A phenylalanine on a short helix near the C terminus is the landmark of this site, sitting beside a stretch of β-strands that mixes hydrophobic and charged side chains. The target is pyridoxamine 5'-phosphate oxidase from Acidithrix ferrooxidans, and the binder is a 63-residue minibinder.

Target sequence: MTTFDRNGLEMLTGQECLDLLESRDFGRIGLSVNALPAILPVNYRFVDGVIIVLSASGAKLSAATNKSVVAFEVDEYSSEDEYGWSVLAIGVAFRLDEEPTLISKIDNVMEVWIDADSASLLGIRPDIISGRRISGPKNIRAFGR

Starting binder: MTEEERREILRWKLLRQIRIVEAIIQALKVMLKNGATDPKITKEEIKGWSRFLDSLKEMLEKV

Co-folded model of the target and the binder:
């Protein structure tokens, strides 16, 4: 079953989005710092429905975002096939130390990153999640039939 | 890498950023309407993201 958005892009199912989030570890975060927009590359883990940003700047980022709206995006594109996908999650950022049960799960998984500053990492619990199949010019034949 | 492939990659990157920025603006507008955030700060954030969105759309038109 295939659903398309108003731009003609194939929409991924909710489960496809979750599976892709779980299977990757590098993405992009869109956020505001003092009302200034930024899009930054970040490493992440998807644990118990939460996107956890893993970076040397994670604690600094967590302090700067103060319950701000953020976007998180992960994608993959094959130039050979001119096909790819993109998953976008939107939520309000929170400090990881505000979720003690989640901290314990992270401690069991994050061998290298657990230290005194790990509790200040940035978490995103998606309120909205959506995905798209992305096609290059050779795969847009449906419109020109 | 050919010029056509380079142009396609740029177009794809721009479309991705446009999706992110549009979603942020929409979420901020909802939060502003619902009174969930400081309205003065939120209006400034929407303005900044909207200028960025306009720039991305202009760049996309040139690709």
């Amino acid at each position: 079953m295939t659903t398309f958005d108003r731009n003609g892009l194939e929409m991924l199912t909710g489960q496809e989005c979750l599976d892709l989030l779980e299977s990757r570890d590098f993405g992009r975060i869109g956020l505001s710092v003092n009302a200034l927009p930024a899009i930054l590359p970040v490493n992440y883990r998807f644990v118990d429905g939460v996107i956890i940003v893993l970076s040397a700047s994670g604690a600094k980022l967590s302090a700067a975002t103060n319950k701000s709206v953020v976007a998180f995006e992960v994608d993959e594109y094959s130039s050979e096939d001119e096909y790819g996908w993109s998953v976008l999650a939107i939520g309000v950022a929170f400090r990881l130390d505000e979720e003690p049960t989640l901290i314990s799960k992270i401690d069991n998984v994050m061998e290298v990153w657990i230290d005194a500053d790990s509790a200040s990492l940035l978490g995103i619990r998606p309120d909205i999640i959506s995905g798209r199949r992305i096609s290059g010019p050779k795969n847009i034949r449906a419109f020109g039939r | 890498m050919t010029e056509e492939e380079r142009r396609e990659i740029l177009r794809w990157k721009l479309l991705r950023q446009i999706r992110i920025v549009e979603a942020i603006i929409q979420a901020l507008k909802v939060m502003l309407k619902n009174g969930a955030t400081d309205p003065k700060i939120t209006k400034e954030e929407i303005k900044g993201w909207s200028r960025f969105l306009d720039s991305l759309k202009e760049m996309l038109e040139k690709v």

All structures and binding effects here are computed predictions rather than bench measurements. The starting binder had no reliable modelled position on the target.

## Step 1: position 45

Glu45Met was predicted to weaken binding. It replaced an acid on the binder's second helix with a flexible hydrophobic side chain, but neither version docked convincingly, so there were no contacts to explain the drop.

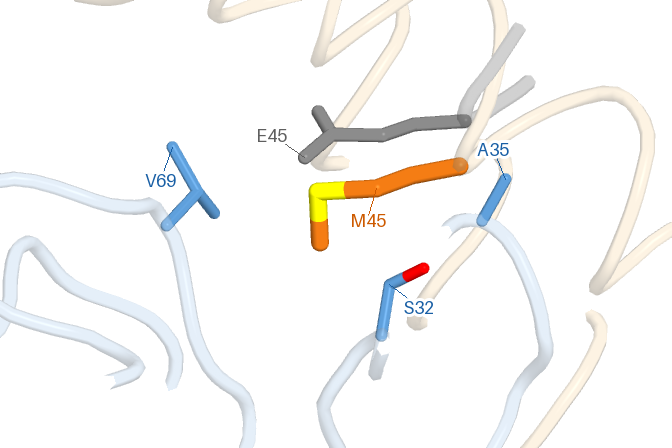
Glu45Met near target Ser32, Ala35 and Val69, with the old side chain gray, the new one orange and target residues blue. Throughout, dashed lines are the polar contacts of just the one model drawn; the text follows the consensus of the predictions, so the two can differ.

## Step 2: positions 23 and 45

For Ala23Asp + Glu45Val, the predicted effect was negative. The pair added an acid to the first helix and removed one from the second. With the placement still uncertain, neither edit could be singled out.

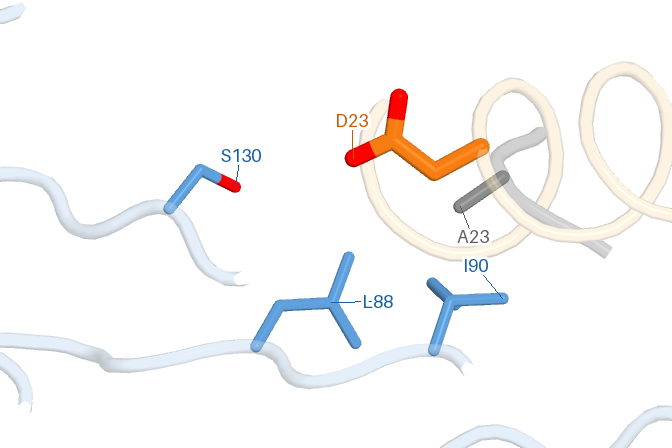
Ala23Asp with target Leu88, Ile90 and Ser130.

## Step 3: position 27

Ala27Val was expected to reduce affinity. A slightly larger, branched side chain on the first helix produced no dependable interface, and the starting sequence remained the best design so far.

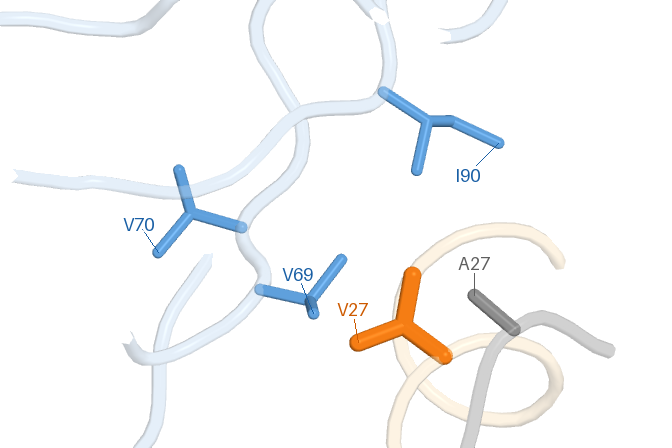
Ala27Val with target Val69, Val70 and Ile90.

## Step 4: positions 19 and 52

Arg19His + Phe52Lys was predicted to be damaging. The first helix lost a long cationic side chain, while the second traded an aromatic ring for a charge. Without a settled complex, the cause remained open.

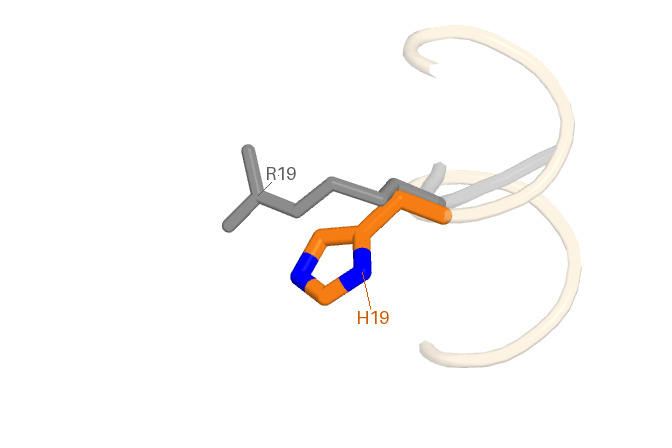
Arg19His, with the old binder laid onto the new pose and no target residue close enough to draw.

## Step 5: position 28

Leu28Tyr was predicted to weaken binding. An aromatic ring at this point on the first helix left the binder without a well-defined pose, so no particular contact could be blamed.

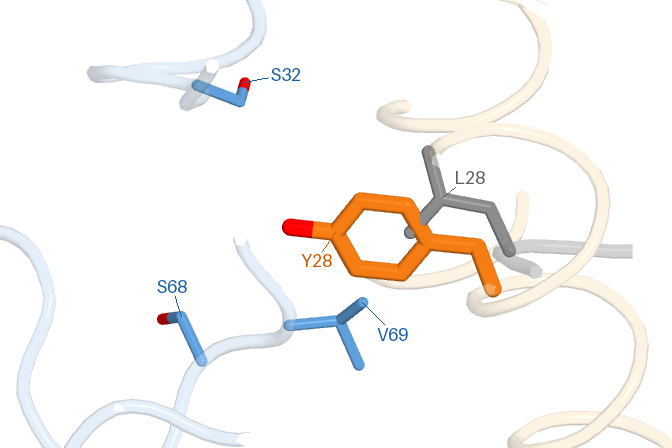
Leu28Tyr with target Ser32, Ser68 and Val69.

## Step 6: position 27

Ala27Tyr was expected to enhance affinity greatly. Where the alanine version had no credible pose, the tyrosine now packed against target Val69, Ile90, Asp127 and Ile128 and hydrogen-bonded to Asp127.

Tyrosine suits a hydrophobic patch with an acid at its edge: the ring can cover the aliphatic side chains while the hydroxyl offers a hydrogen bond. That combination probably anchored the helix. This became the best design so far, and Tyr27 was carried forward.

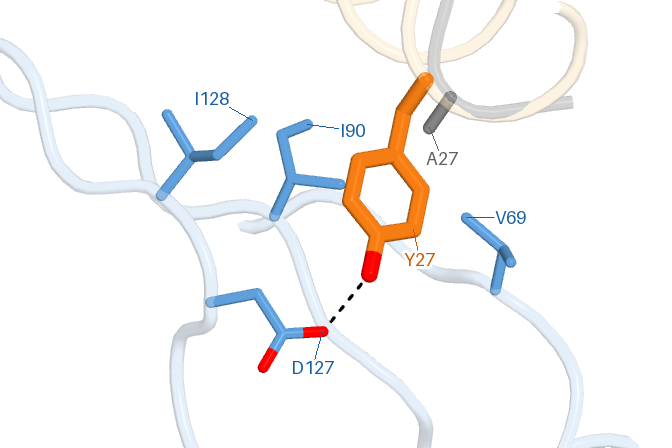
Ala27Tyr with target Val69, Ile90, Asp127 and Ile128.

## Step 7: position 19

The predicted effect of Arg19Leu was strongly negative. The binder's arginine had lain against target Leu88 and Phe143 and hydrogen-bonded to Ser130, despite the nearby positive charge of target Arg132. With leucine, the pose became unreliable. Arginine's reach and polar tip apparently outweighed any repulsion.

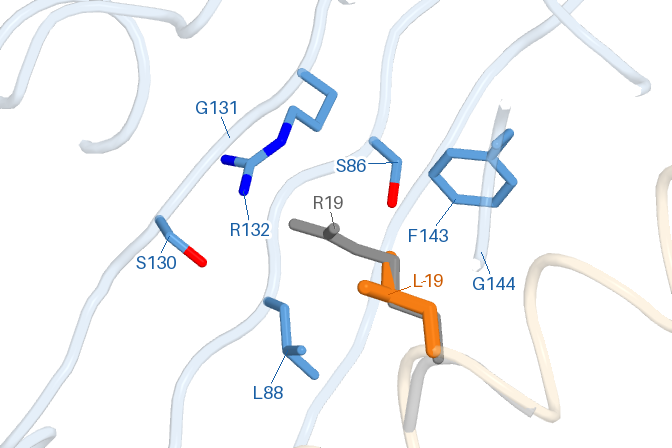
Arg19Leu laid onto the earlier pose, with target Ser86, Leu88, Ser130, Arg132 and Phe143.

## Step 8: positions 4 and 27

Glu4Asp + Tyr27Ile was predicted to be very damaging, and the docking lost its definition. Binder Glu4 had no consistent partner, whereas Tyr27 had covered the target's Val69/Ile90 patch and bonded to Asp127. Isoleucine lacks both ring and hydroxyl, making it the likelier cause, though the edits were not separated.

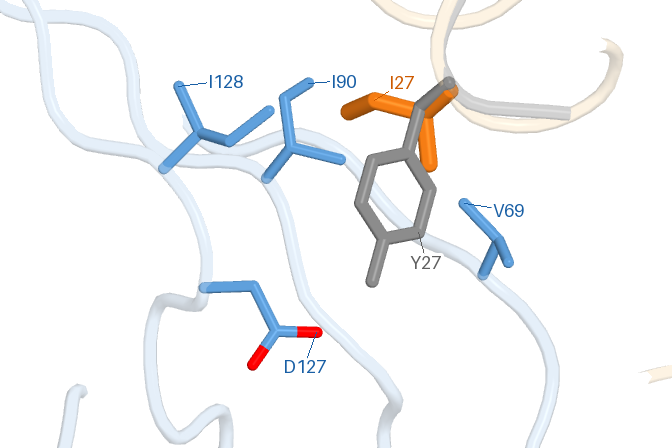
Tyr27Ile laid onto the earlier pose, with target Val69, Ile90, Asp127 and Ile128.

## Step 9: position 48

Gly48Ala was expected to reduce affinity sharply. This glycine on the binder's second helix had only grazed target Ala35 and Pro37, yet adding a methyl group left no trustworthy pose. Alanine normally stabilizes helices, so a plausible reading is that the close approach left no room for a side chain.

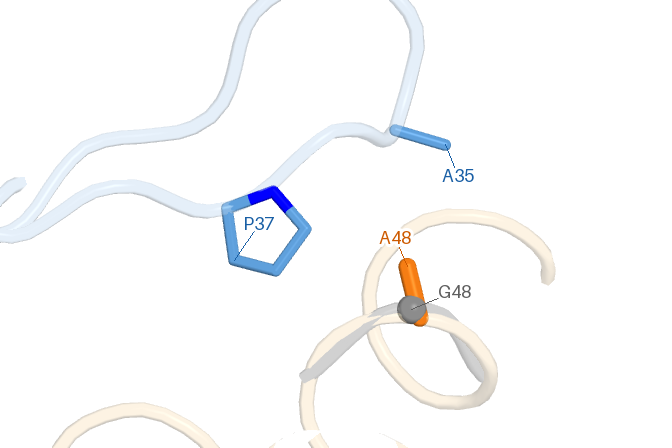
Gly48Ala laid onto the earlier pose, with target Ala35 and Pro37.

## Step 10: positions 20 and 52

Ile20Val + Phe52Tyr was predicted to weaken binding greatly. Binder Ile20 had rested on target Arg28, Ile39 and Glu73, and binder Phe52 on Pro37 and Ile39. The variant no longer docked reliably. Valine may have left a gap, or the added hydroxyl may have suited the nonpolar surface poorly.

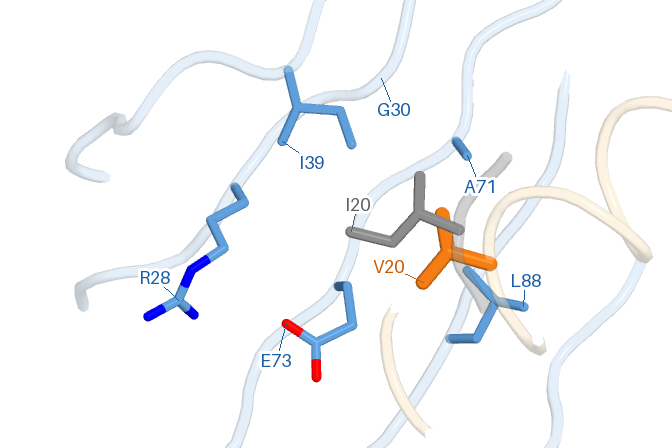
Ile20Val with target Arg28, Ile39, Ala71, Glu73 and Leu88.

## Step 11: position 27

With Tyr27Arg, the predicted effect was strongly negative. Arginine could in principle pair with target Asp127, but no stable placement emerged to replace the tyrosine's packing and hydrogen bond. A flexible, charged side chain was probably a poor cover for target Val69, Ile90 and Ile128.

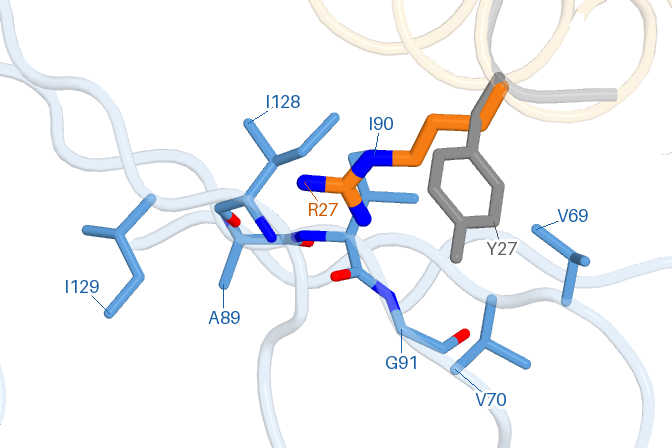
Tyr27Arg laid onto the earlier pose, with target Val69, Val70, Ile90 and Ile128.

## Step 12: position 49

Trp49Phe was predicted to be highly damaging. From the binder's second helix, the indole had spread across target Gly30, Leu31, Ser32 and Pro37; with phenylalanine, the complex became uncertain. A glycine leaves a strand exposed for a broad ring to lie on, and the smaller ring probably covered too little.

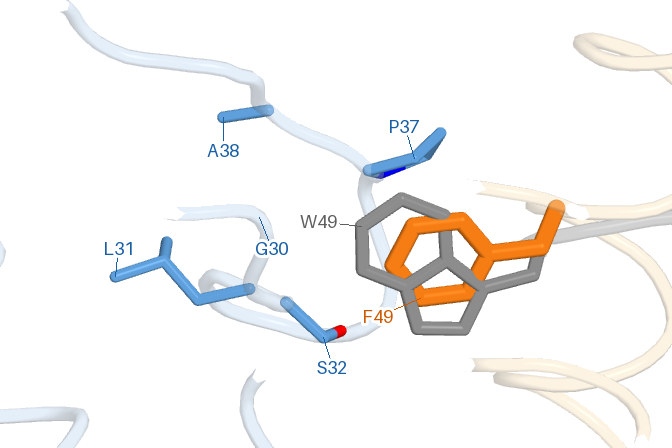
Trp49Phe with target Gly30, Leu31, Ser32, Pro37 and Ala38.

## Step 13: positions 5 and 17

Glu5Gln + Gln17Asp was predicted to be advantageous. Binder position 5, previously without a regular partner, now touched target Ser79. Asp17 kept the glutamine's contact with target Ile39, while binder Ala23 lost its contact with Leu88.

Removing a charge near the target's acidic Glu80 and Glu82 may have helped, but neither edit was tested alone. Both were carried forward in the new best design so far.

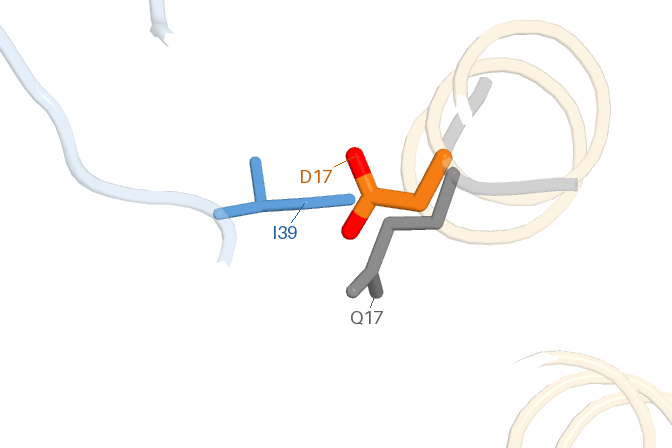
Gln17Asp with target Ile39.

## Step 14: positions 8 and 45

Glu8Lys + Glu45Lys was expected to reduce affinity substantially. Binder Glu8 had skimmed target Tyr77 and Ser79, and binder Glu45 had leaned on Ser32. Reversing both charges left no dependable pose, a larger effect than those modest contacts could explain.

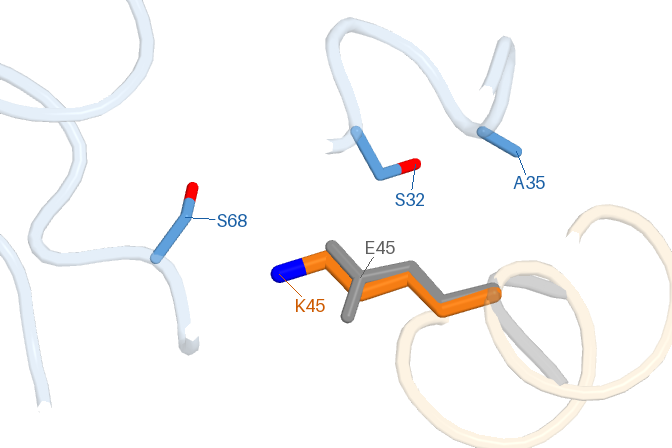
Glu45Lys laid onto the earlier pose, with target Ser32, Ala35 and Ser68.

## Step 15: positions 12 and 24

Trp12His + Ile24Trp was predicted to weaken binding severely. Binder Trp12 had nestled among target Asp75, Tyr77, Ile134 and Phe143, while binder Ile24 lay along Val69, Val70 and Ala71. The variant could not be placed with confidence. Histidine may have underfilled one site, tryptophan may have crowded the other, or both.

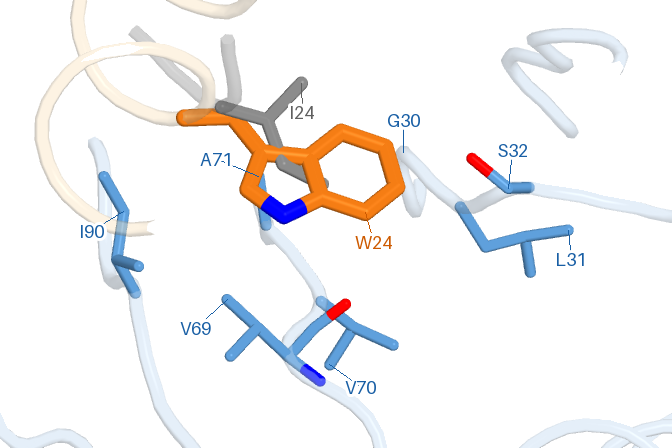
Ile24Trp with target Gly30, Ser32, Val69, Val70, Ala71 and Ile90.

## Step 16: positions 12 and 19

The predicted effect of Trp12Lys + Arg19Ile was strongly negative. Lys12 only brushed target Tyr77, giving up the tryptophan's broad packing. Ile19 hardly reached target Leu88 and Arg132, whereas the arginine had packed on Leu88 and hydrogen-bonded to Ser86 and Ser130.

The binder also shifted: its Gln5 left target Ser79, and its Ile24 moved from Val69 and Val70 toward Gly30. Both edits plausibly contributed, and the result at position 19 echoed step 7.

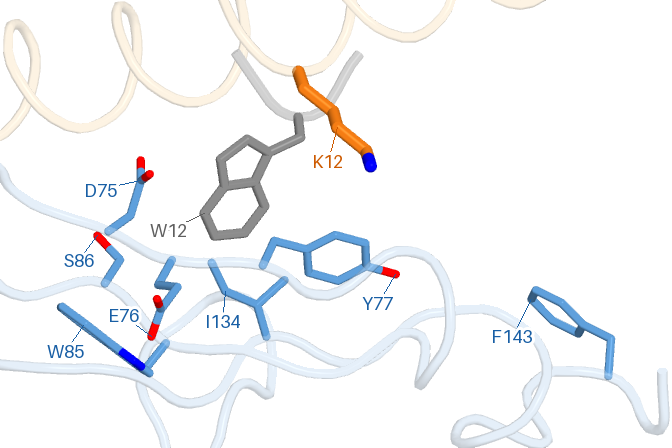
Trp12Lys with target Asp75, Tyr77, Ser86, Ile134 and Phe143.

## Step 17: position 27

Tyr27Val was expected to reduce affinity by a wide margin. Valine still touched target Val69 and Ile90 but lost Ile128 and Asp127, including the hydrogen bond. Binder Ile24 again traded Val69 and Val70 for Gly30, Glu8 settled against target Tyr77, and Trp49 swapped packing on target Ser32 for a hydrogen bond.

Those adjustments did not compensate. Together with the alanine, isoleucine and arginine variants, this suggested that position 27 needed ring packing combined with polar reach.

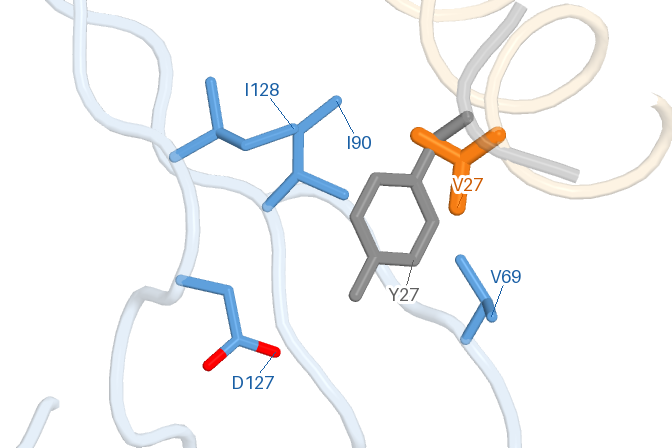
Tyr27Val with target Val69, Ile90, Asp127 and Ile128.

## Step 18: positions 8 and 9

Glu8Lys + Ile9Asp was predicted to strengthen binding. Both binder positions had made only glancing contacts. Now Lys8 packed on target Ser79 and formed a salt bridge with Glu82, while Asp9 hydrogen-bonded to Ser79. Binder Gln5 switched from packing on Ser79 to hydrogen-bonding with it and touched target Glu80, though binder Glu45 lost its contact with Ser32.

Polar side chains probably matched this serine-and-glutamate region better. Both edits were kept, with their shares unresolved. Since Glu8Lys also appeared in step 14, Glu45Lys became the likelier problem there, unless lysine needed Asp9 beside it.

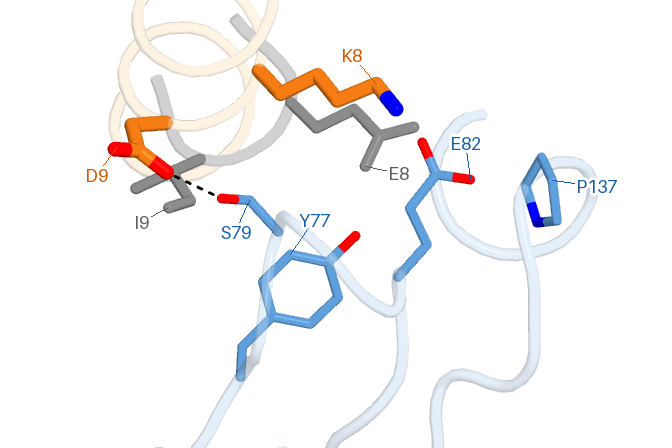
Glu8Lys + Ile9Asp with target Tyr77, Ser79, Glu82 and Pro137.

## The overall best design

The best design carried Glu5Gln + Glu8Lys + Ile9Asp + Gln17Asp + Ala27Tyr. It had a confidently modelled interface and was predicted to bind far better than the start.

Final binder: MTEEQRRKDLRWKLLRDIRIVEAIIQYLKVMLKNGATDPKITKEEIKGWSRFLDSLKEMLEKV

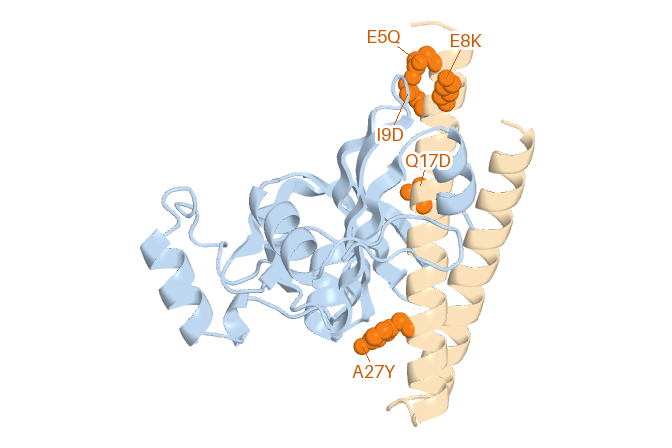
The whole final complex, with the target pale blue, the binder pale orange and side chains that differ from the start as orange spheres.

## What this target wants from a binder

Above all, the predictions favored tyrosine at binder position 27, covering target Val69, Ile90 and Ile128 and hydrogen-bonding to Asp127. Single edits also supported tryptophan at 49 over the target's Gly30 strand, glycine at 48, and arginine at 19. That arginine ended up against target Phe143, although its serine hydrogen bonds did not persist.

Paired edits gave less direct support for binder Trp12 between target Tyr77, Ile134 and Phe143, for medium-sized hydrophobic side chains at 20 and 24, and for Phe52 on target Pro37 and Ile39. Near target Ser79 and Glu82, the models preferred hydrogen-bonding side chains at binder positions 5 and 9, with lysine at 8. Binder Arg16 formed a salt bridge with target Asp75, and Leu15, Leu28 and Met31 added packing, but these were not probed in a docked design.

The predictions argued against shrinking the aromatic anchors, putting an aliphatic or positively charged residue at 27, replacing Arg19 with a branched hydrophobe, or adding bulk at 48. Position 45 was also best left as glutamate, although the contacts did not show why.